Interviewer: The target is a DUF1569 domain-containing protein from Flavobacteriaceae, with this sequence: MPRDILAKLKEDTPAAWGMMTPQHMLEHLEMSYRIAAGQIQDFEIVTPLEYIEKVRETLWNYQPMPKNYGFPLLPKDKLADLKHENLDTAKKQLLEARKAYLQFFRENPNATTKNAVFGEPSKFEWELLERKHINHHFEQFGLW

The starting design is a 64-residue minibinder: SDAKELRESIRKIAKERKLTDDQVAEAISYALDALQDKSGSLTPKEYAKAFREKFREYVEEVFP

Predicted complex (target, then binder):
Amino acid sequence: MPRDILAKLKEDTPAAWGMMTPQHMLEHLEMSYRIAAGQIQDFEIVTPLEYIEKVRETLWNYQPMPKNYGFPLLPKDKLADLKHENLDTAKKQLLEARKAYLQFFRENPNATTKNAVFGEPSKFEWELLERKHINHHFEQFGLW
Amino acid sequence: SDAKELRESIRKIAKERKLTDDQVAEAISYALDALQDKSGSLTPKEYAKAFREKFREYVEEVFP
């Protein structure tokens, strides 16, 4: 995730789909990296055990994540509260979270960490997931 | 727990609608994506409820 691509993102950059702002998208990606690095693990897995293998197989299908076209939500509380002061801080924190994620698996290549949907993906399965996340959200905001 | 109740609801819907494991996995993936903007603002109970609703909506629309 090069710094050059994030530099294109402005506070008013529109999403091509969905309801995220640029900062919501960056904070969403940051959270994913911190979960992968084991920094946030105080949640329970929601996928029934018998489906986890099939759900994890979707990481291996080389298809983009689905876009949310068909069911716009109308509730007033569609977006999470922002954690960071501004967009530039969110960019910095995303880069730091990605560094922590890469370092965690460099030091612990056989470790697994918990994901609420995919169970306990391996290093490689996390790489597949984070690639899908980056591709989806960067396309969402026209960054490539 | 709220997560346990959600898992049982998914099982119940899958059985009632006679979904294949692939269809269940597809609907779970949809519910995850549909909630990615809300997850930080929801309690575990609210998240579980919203997830079940998105899972069911997908099943009803895609696998009638």

Where do they meet?

Designer: The binder has three helices. Helix 1 follows the target's loop from E44 to P48. Helix 2 crosses target Y51, K54 and V55, passes the hydrophobic pair V117 and F118, and ends near M20, H28 and H137. Helix 3 touches target V46 and F71. All structures and binding outcomes here are computed predictions, not measurements.

Interviewer: Binder R11 forms a salt bridge with target E50, while binder K38 and E61 touch target K78 and F71, respectively. What do R11→E, K38→L and E61→A do together?

Designer: Predicted binding is greatly reduced, and the binder cannot be placed reliably. Putting glutamate opposite target E50 may turn attraction into repulsion, though that mutation isn't isolated.

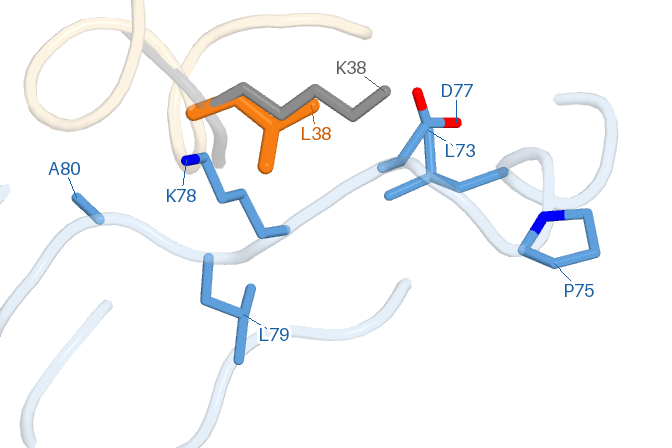
Binder K38→L near target K78 and L79, with the old side chain gray, the new one orange and target residues blue. Here and below, any dashes link polar atoms that lie close in one sampled model; the text goes by what most predictions agree on, which may be fewer bonds.

Interviewer: Binder A25, in helix 2, rests against target K54 and V55. What about A25→S?

Designer: It is predicted to be very harmful. Serine keeps the same neighbors, so the contacts don't explain it. Perhaps its hydroxyl is costly to bury beside a valine.

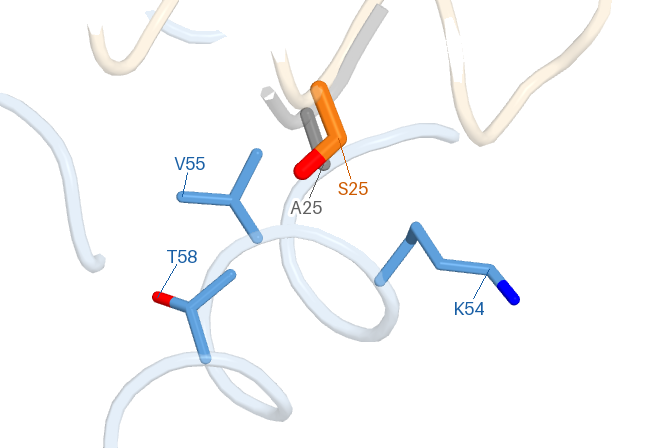
Binder A25→S beside target K54, V55 and T58.

Interviewer: In the loop after helix 2, binder S41 touches target A80. How does S41→K fare?

Designer: The predicted effect is strongly negative, with no dependable binding arrangement. A long, charged side chain may not fit where these loops meet.

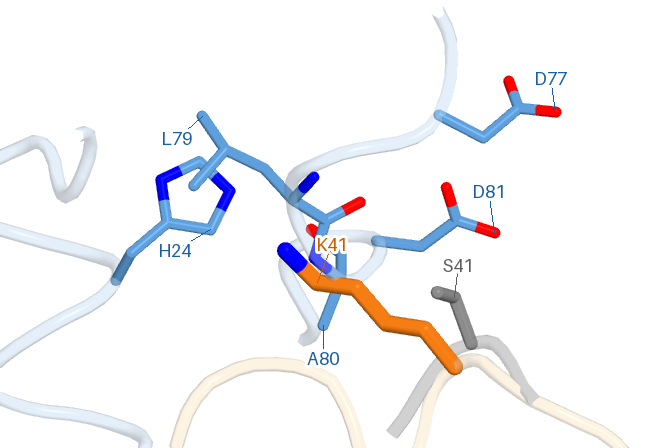
Binder S41→K, laid onto the parent's pose, near target H24, L79 and A80.

Interviewer: Take R11→H, S29→N and Q36→L. Binder R11 pairs with target E50, S29 grazes target T58, and Q36 touches target M20 and hydrogen-bonds to H28 and H137.

Designer: This variant is predicted to impair binding severely, and its placement is uncertain. Leucine's side chain cannot hydrogen-bond and histidine is mostly neutral, so lost polar pairings are a plausible cause.

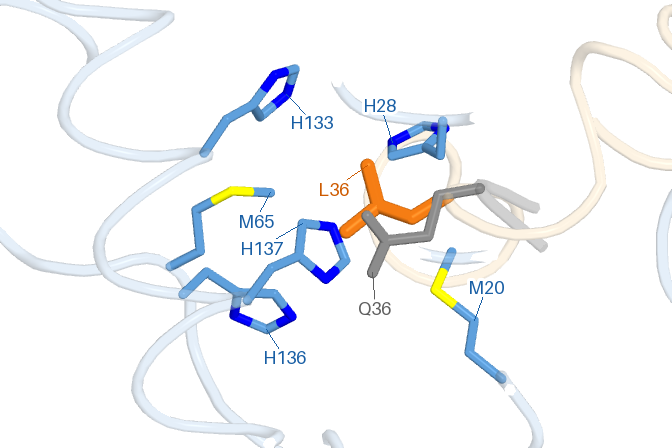
Binder Q36→L among target M20, H28 and H137.

Interviewer: Binder A3, early in helix 1, lies against target E44. What happens with A3→Y?

Designer: Predicted binding is sharply reduced, and no convincing complex emerges. The ring may be too bulky beside that target loop. The starting design remains the parent sequence.

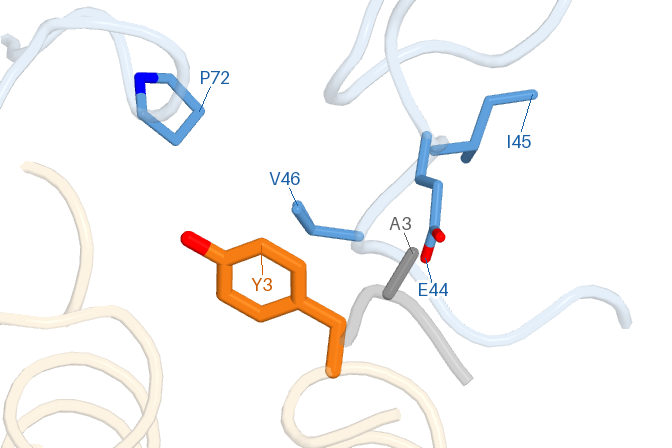
Binder A3→Y near target E44, I45 and V46.

Interviewer: The binder's own K54, in helix 3, has no consistent target contact. What does K54→L do?

Designer: It is predicted to improve binding and enters the parent sequence. Leucine settles against target Y69 and F71, whose rings probably suit a nonpolar neighbor better than a charged one. Helix 2 also gains contacts with target T58, M65 and P66, although binder D37 leaves target M20 and L79.

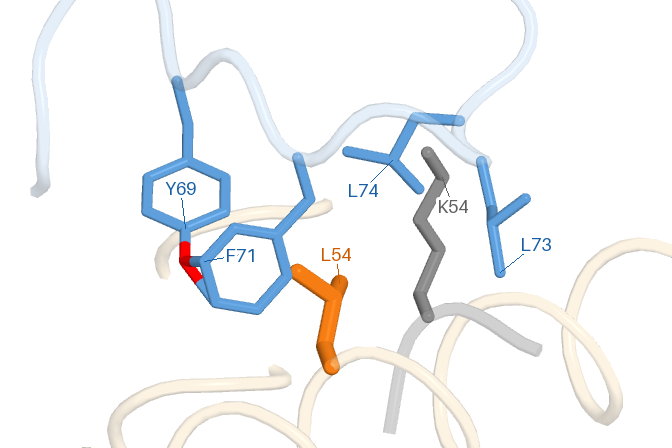
Binder K54→L with target Y69, F71, L73 and L74.

Interviewer: Binder L32, in helix 2, sits against target V117 and F118. And L32→F?

Designer: The predicted effect is positive, so it is carried forward. Phenylalanine keeps those partners and reaches target L129, while binder A34 loses touch with target Y69. A longer side chain may fill this hydrophobic patch better.

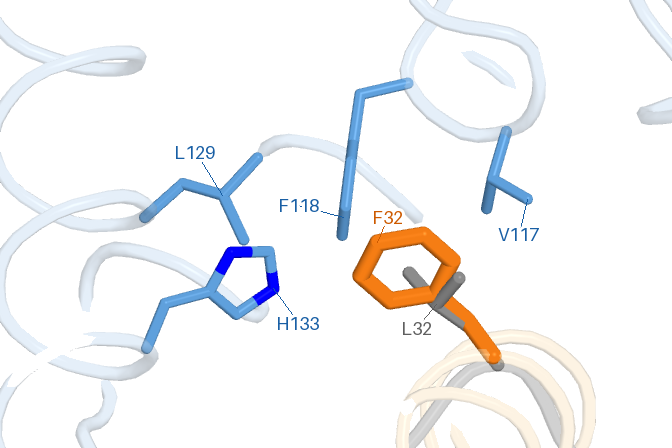
Binder L32→F beside target V117, F118 and L129.

Interviewer: Consider F32→Y, D37→N and K38→Y. Binder F32 occupies that patch, D37 now hydrogen-bonds to target H136, and K38 leans on target F71.

Designer: Together they are predicted to boost binding, and all join the parent sequence. Binder Y32 keeps target V117 and F118 but loses L129. Binder N37 hydrogen-bonds to target W17, H136 and the P66 backbone, and touches F71. Binder Y38 lies against target F71 and L74 and bonds to the P75 backbone.

Unlike aspartate, asparagine can donate a hydrogen bond to a backbone carbonyl, and tyrosine offers both a ring and a hydroxyl. Either could contribute, but the credit belongs to the combination.

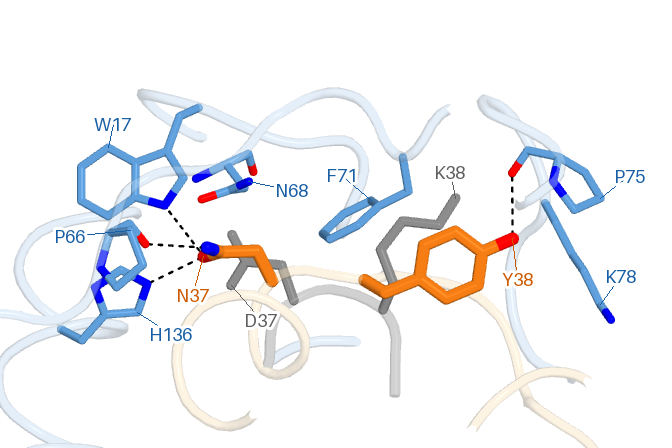
Binder D37→N and K38→Y among target W17, P66, F71, P75 and H136.

Interviewer: What if binder Y32, on target V117 and F118, goes back alone through Y32→F?

Designer: Predicted binding is essentially unchanged, and the parent sequence keeps tyrosine. Phenylalanine touches the same pair. The hydroxyl seems dispensable, which points to positions 37 and 38 for the previous gain.

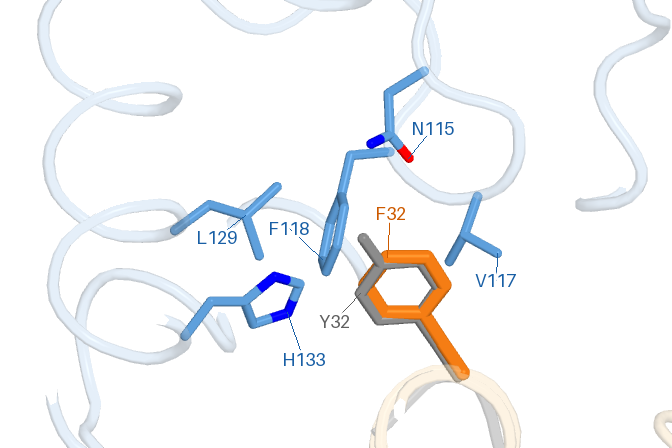
Binder Y32→F near target V117, F118 and L129.

Interviewer: And Y32→Q, replacing the ring against that same pair?

Designer: That is predicted to be harmless, with no advantage, so tyrosine stays. Glutamine still meets target V117 and F118, perhaps through its methylene groups. In this parent sequence, reaching the patch may matter more than being aromatic.

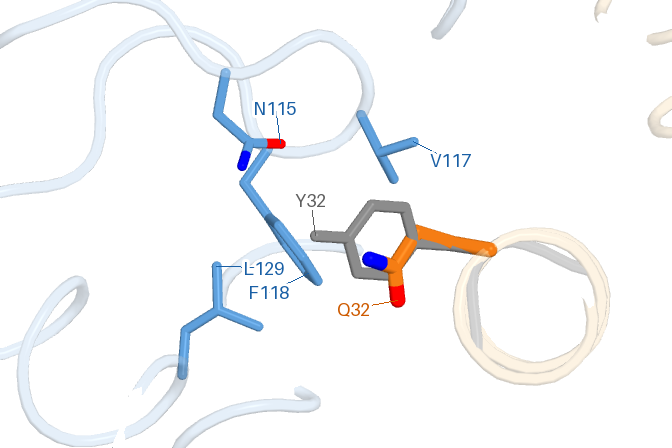
Binder Y32→Q near target N115, V117 and F118.

Interviewer: How about D33→Q, Y38→F and A50→V? Binder D33 touches target M65 and P66 and forms a salt bridge with K132. Binder Y38 engages target F71, L74 and P75, and binder A50 also meets L74.

Designer: The variant is predicted to be harmful. Binder Q33 keeps its packing but loses the salt bridge, F38 shifts to target Y69 and L74 without the backbone bond, and V50 only brushes target L74. The missing polar interactions may be responsible, though their effects can't be separated.

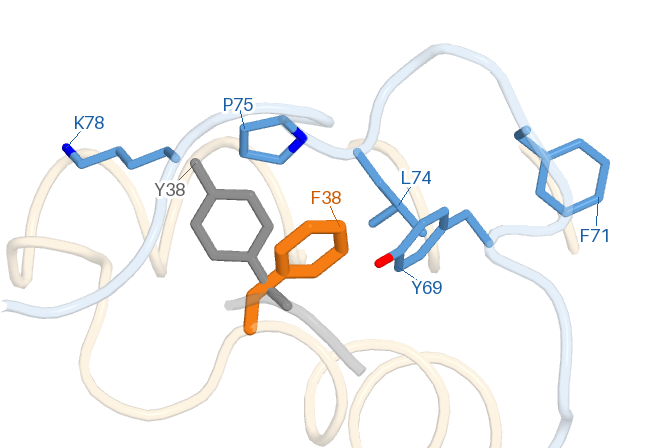
Binder Y38→F with target Y69, F71, L74 and P75.

Interviewer: Binder L6, in helix 1, contacts target V46. What comes of L6→F?

Designer: It is predicted to diminish binding. Phenylalanine still touches target V46, but binder Y47 and F51 no longer do. The larger ring may crowd helix 3 away from their shared partner.

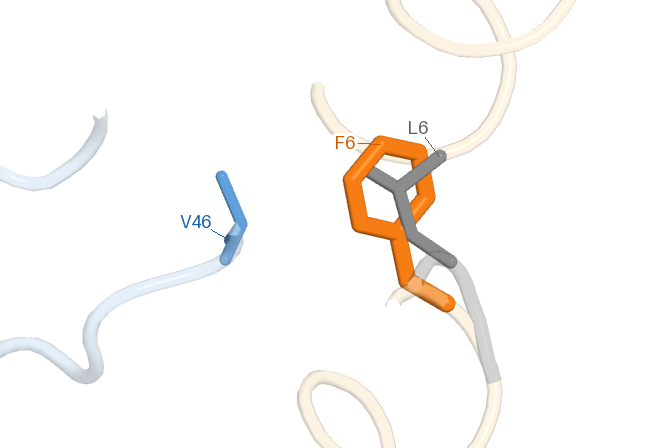
Binder L6→F beside target V46.

Interviewer: Take Y30→L, Y32→F and N37→H. Binder Y30 rests on target P66, Y32 on target V117 and F118, and N37 bonds to target W17, P66 and H136.

Designer: Predicted binding is greatly reduced. Binder L30 touches target P66 and Y69, and F32 keeps its partners, but H37 retains only the bond to target H136. Since Y32→F alone is predicted to be harmless, suspicion falls on the others. Histidine may not match asparagine's hydrogen-bonding geometry.

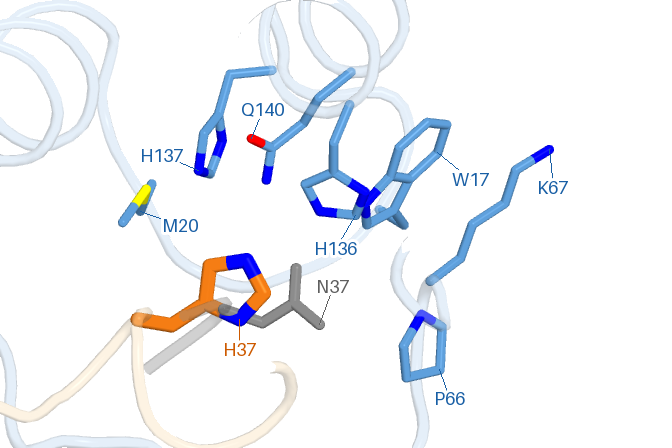
Binder N37→H among target W17, P66 and H136.

Interviewer: Binder E46, in helix 3, just skims target L74 and K78. What about E46→D?

Designer: The predicted effect is neutral, and the parent sequence stands. Aspartate contacts target L74, while the binder's loop loses hydrogen bonds to the target's K78 backbone. This seemingly peripheral position accepts either acid.

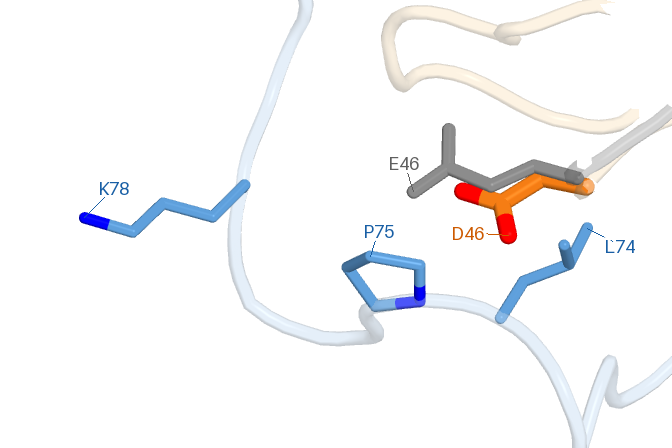
Binder E46→D near target L74, P75 and K78.

Interviewer: What do R7→Y, S39→Q and G40→I do? Binder R7 lies along target V46 to P48 and bonds to the I45 backbone. Binder S39 touches target M19 and M20 and bonds to the K78 and A80 backbones, while binder G40 pairs with target K78, backbone to backbone.

Designer: They are predicted to be very harmful. Binder Y7 keeps the packing, Q39 moves to target M20 and H28, and I40 meets target L74 and K78, but all those bonds to the backbone disappear. The new contacts apparently cannot replace them.

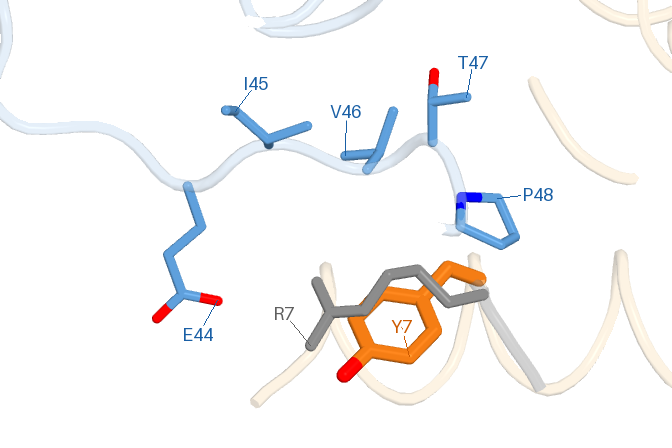
Binder R7→Y along target I45, V46, T47 and P48.

Interviewer: And Y32→F, L35→I and S39→V? Binder Y32 and S39 have the partners just described, and L35 touches target F71.

Designer: This combination is predicted to impair binding. Binder F32 adds target L129, but I35 has no lasting contact, and V39 only grazes target M20 and H28, without serine's hydrogen bonds. Isoleucine and valine both branch near the backbone, which may fit poorly where helix 2 turns into the loop.

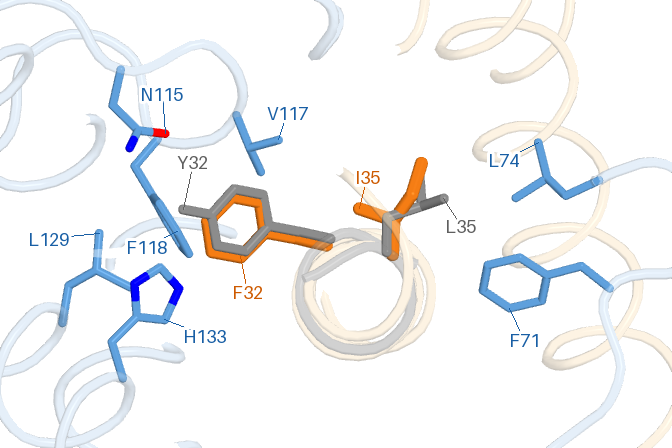
Binder Y32→F and L35→I with target F71, V117, F118 and L129.

Interviewer: Suppose we combine D33→V, N37→S and A50→L. Binder D33 pairs with target K132, N37 links target W17, P66 and H136, and A50 touches target L74.

Designer: The predicted effect is strongly negative. Binder V33 stays on target M65 and P66 without the salt bridge, S37 lies by target M20 and A80 instead, and L50 loses its partner. The binder appears to shift, possibly because helix 2 has lost polar anchors.

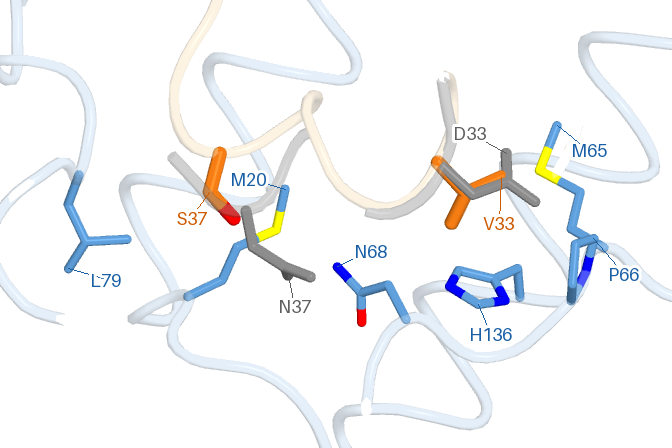
Binder N37→S and D33→V, with the old binder laid onto the new pose, near target M20, M65, P66 and H136.

Interviewer: What about A3→F, Q36→Y and G40→P? Binder A3 touches target E44, and G40 bonds to target K78. Binder Q36 now lies against target M65 and hydrogen-bonds to H28 and H133.

Designer: Predicted binding is reduced. Binder F3 adds target V46, Y36 bonds to target H137 instead, and P40 moves to target M20 and H28. Meanwhile binder N37 loses its bonds to target W17 and P66. The bulky tyrosine might displace its neighbor, or proline, which is rigid and lacks a backbone NH, might reshape the loop.

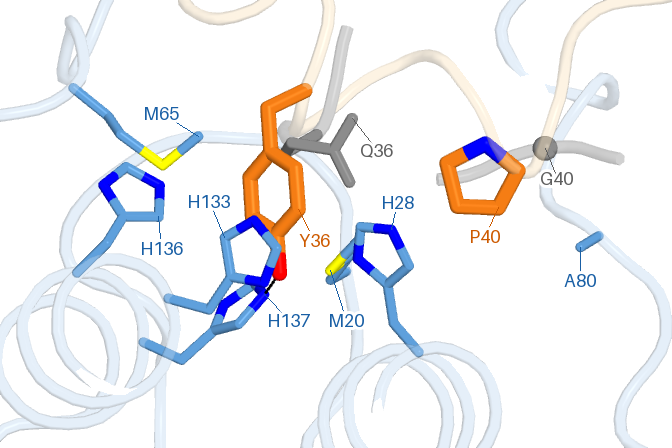
Binder Q36→Y and G40→P among target M20, H28, H133 and H137.

Interviewer: Consider Q36→L, S39→Q and E53→D. Binder Q36 bonds to target H28 and H133, S39 to target K78 and A80, and E53 touches target L73.

Designer: They are predicted to diminish binding. Binder L36 keeps its packing and backbone bond but loses the side-chain bonds to the histidines. Binder Q39 keeps target A80 but bonds to K76 in place of K78, and binder D53 still meets target L73. The histidines probably prefer a polar partner, though Q36→L never appears alone.

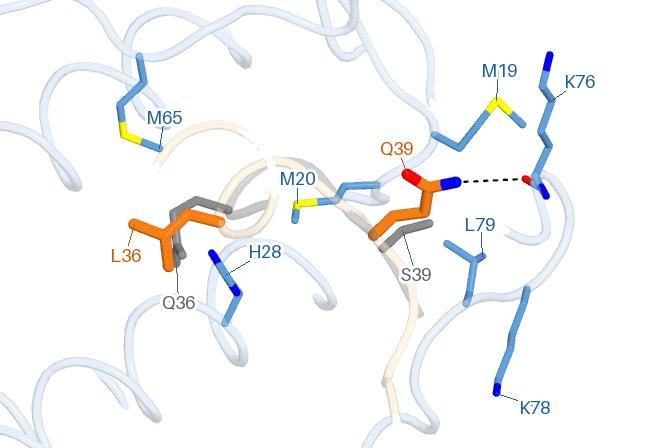
Binder S39→Q and Q36→L near target M19, H28, M65 and K76.

Interviewer: Which design comes out best overall?

Designer: The one carrying L32→Y, D37→N, K38→Y and K54→L relative to the start. Its predicted binding is greatly improved, and its interface is modelled with confidence.

Its sequence is: SDAKELRESIRKIAKERKLTDDQVAEAISYAYDALQNYSGSLTPKEYAKAFRELFREYVEEVFP

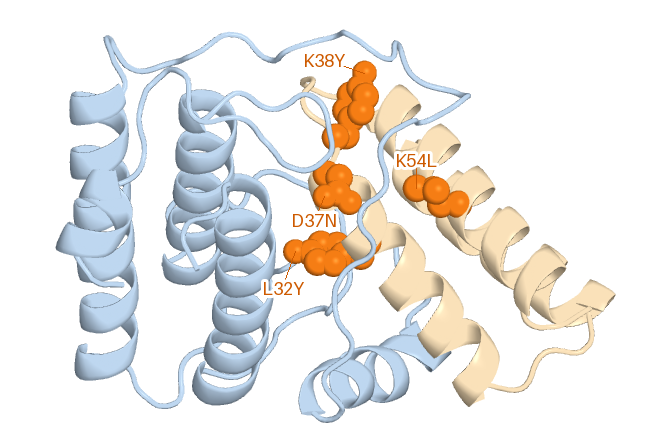
The whole final complex, with the target pale blue, the binder pale orange and side chains that differ from the start as orange spheres.

Interviewer: So what does this target want from a binder?

Designer: The predictions favor nonpolar contact with the target's F71 and L74 loop, through binder L54 and probably L35 and Y38. Binder position 32 covers target V117 and F118, where tyrosine, phenylalanine and glutamine do about equally well.

They also favor well-placed polar groups: amides at binder 36 and 37 for the target's histidines and W17, an acid at 33 for target K132, and arginine at 11 for target E50. Binder R7, Y38, S39 and G40 supply hydrogen bonds to the target's backbone. Most of that evidence comes from combined mutations, so individual roles are inferred.

The predictions argue against extra bulk at binder 3 and 6, serine at 25, lysine at 41, and trading hydrogen bonds around the end of helix 2 for more packing.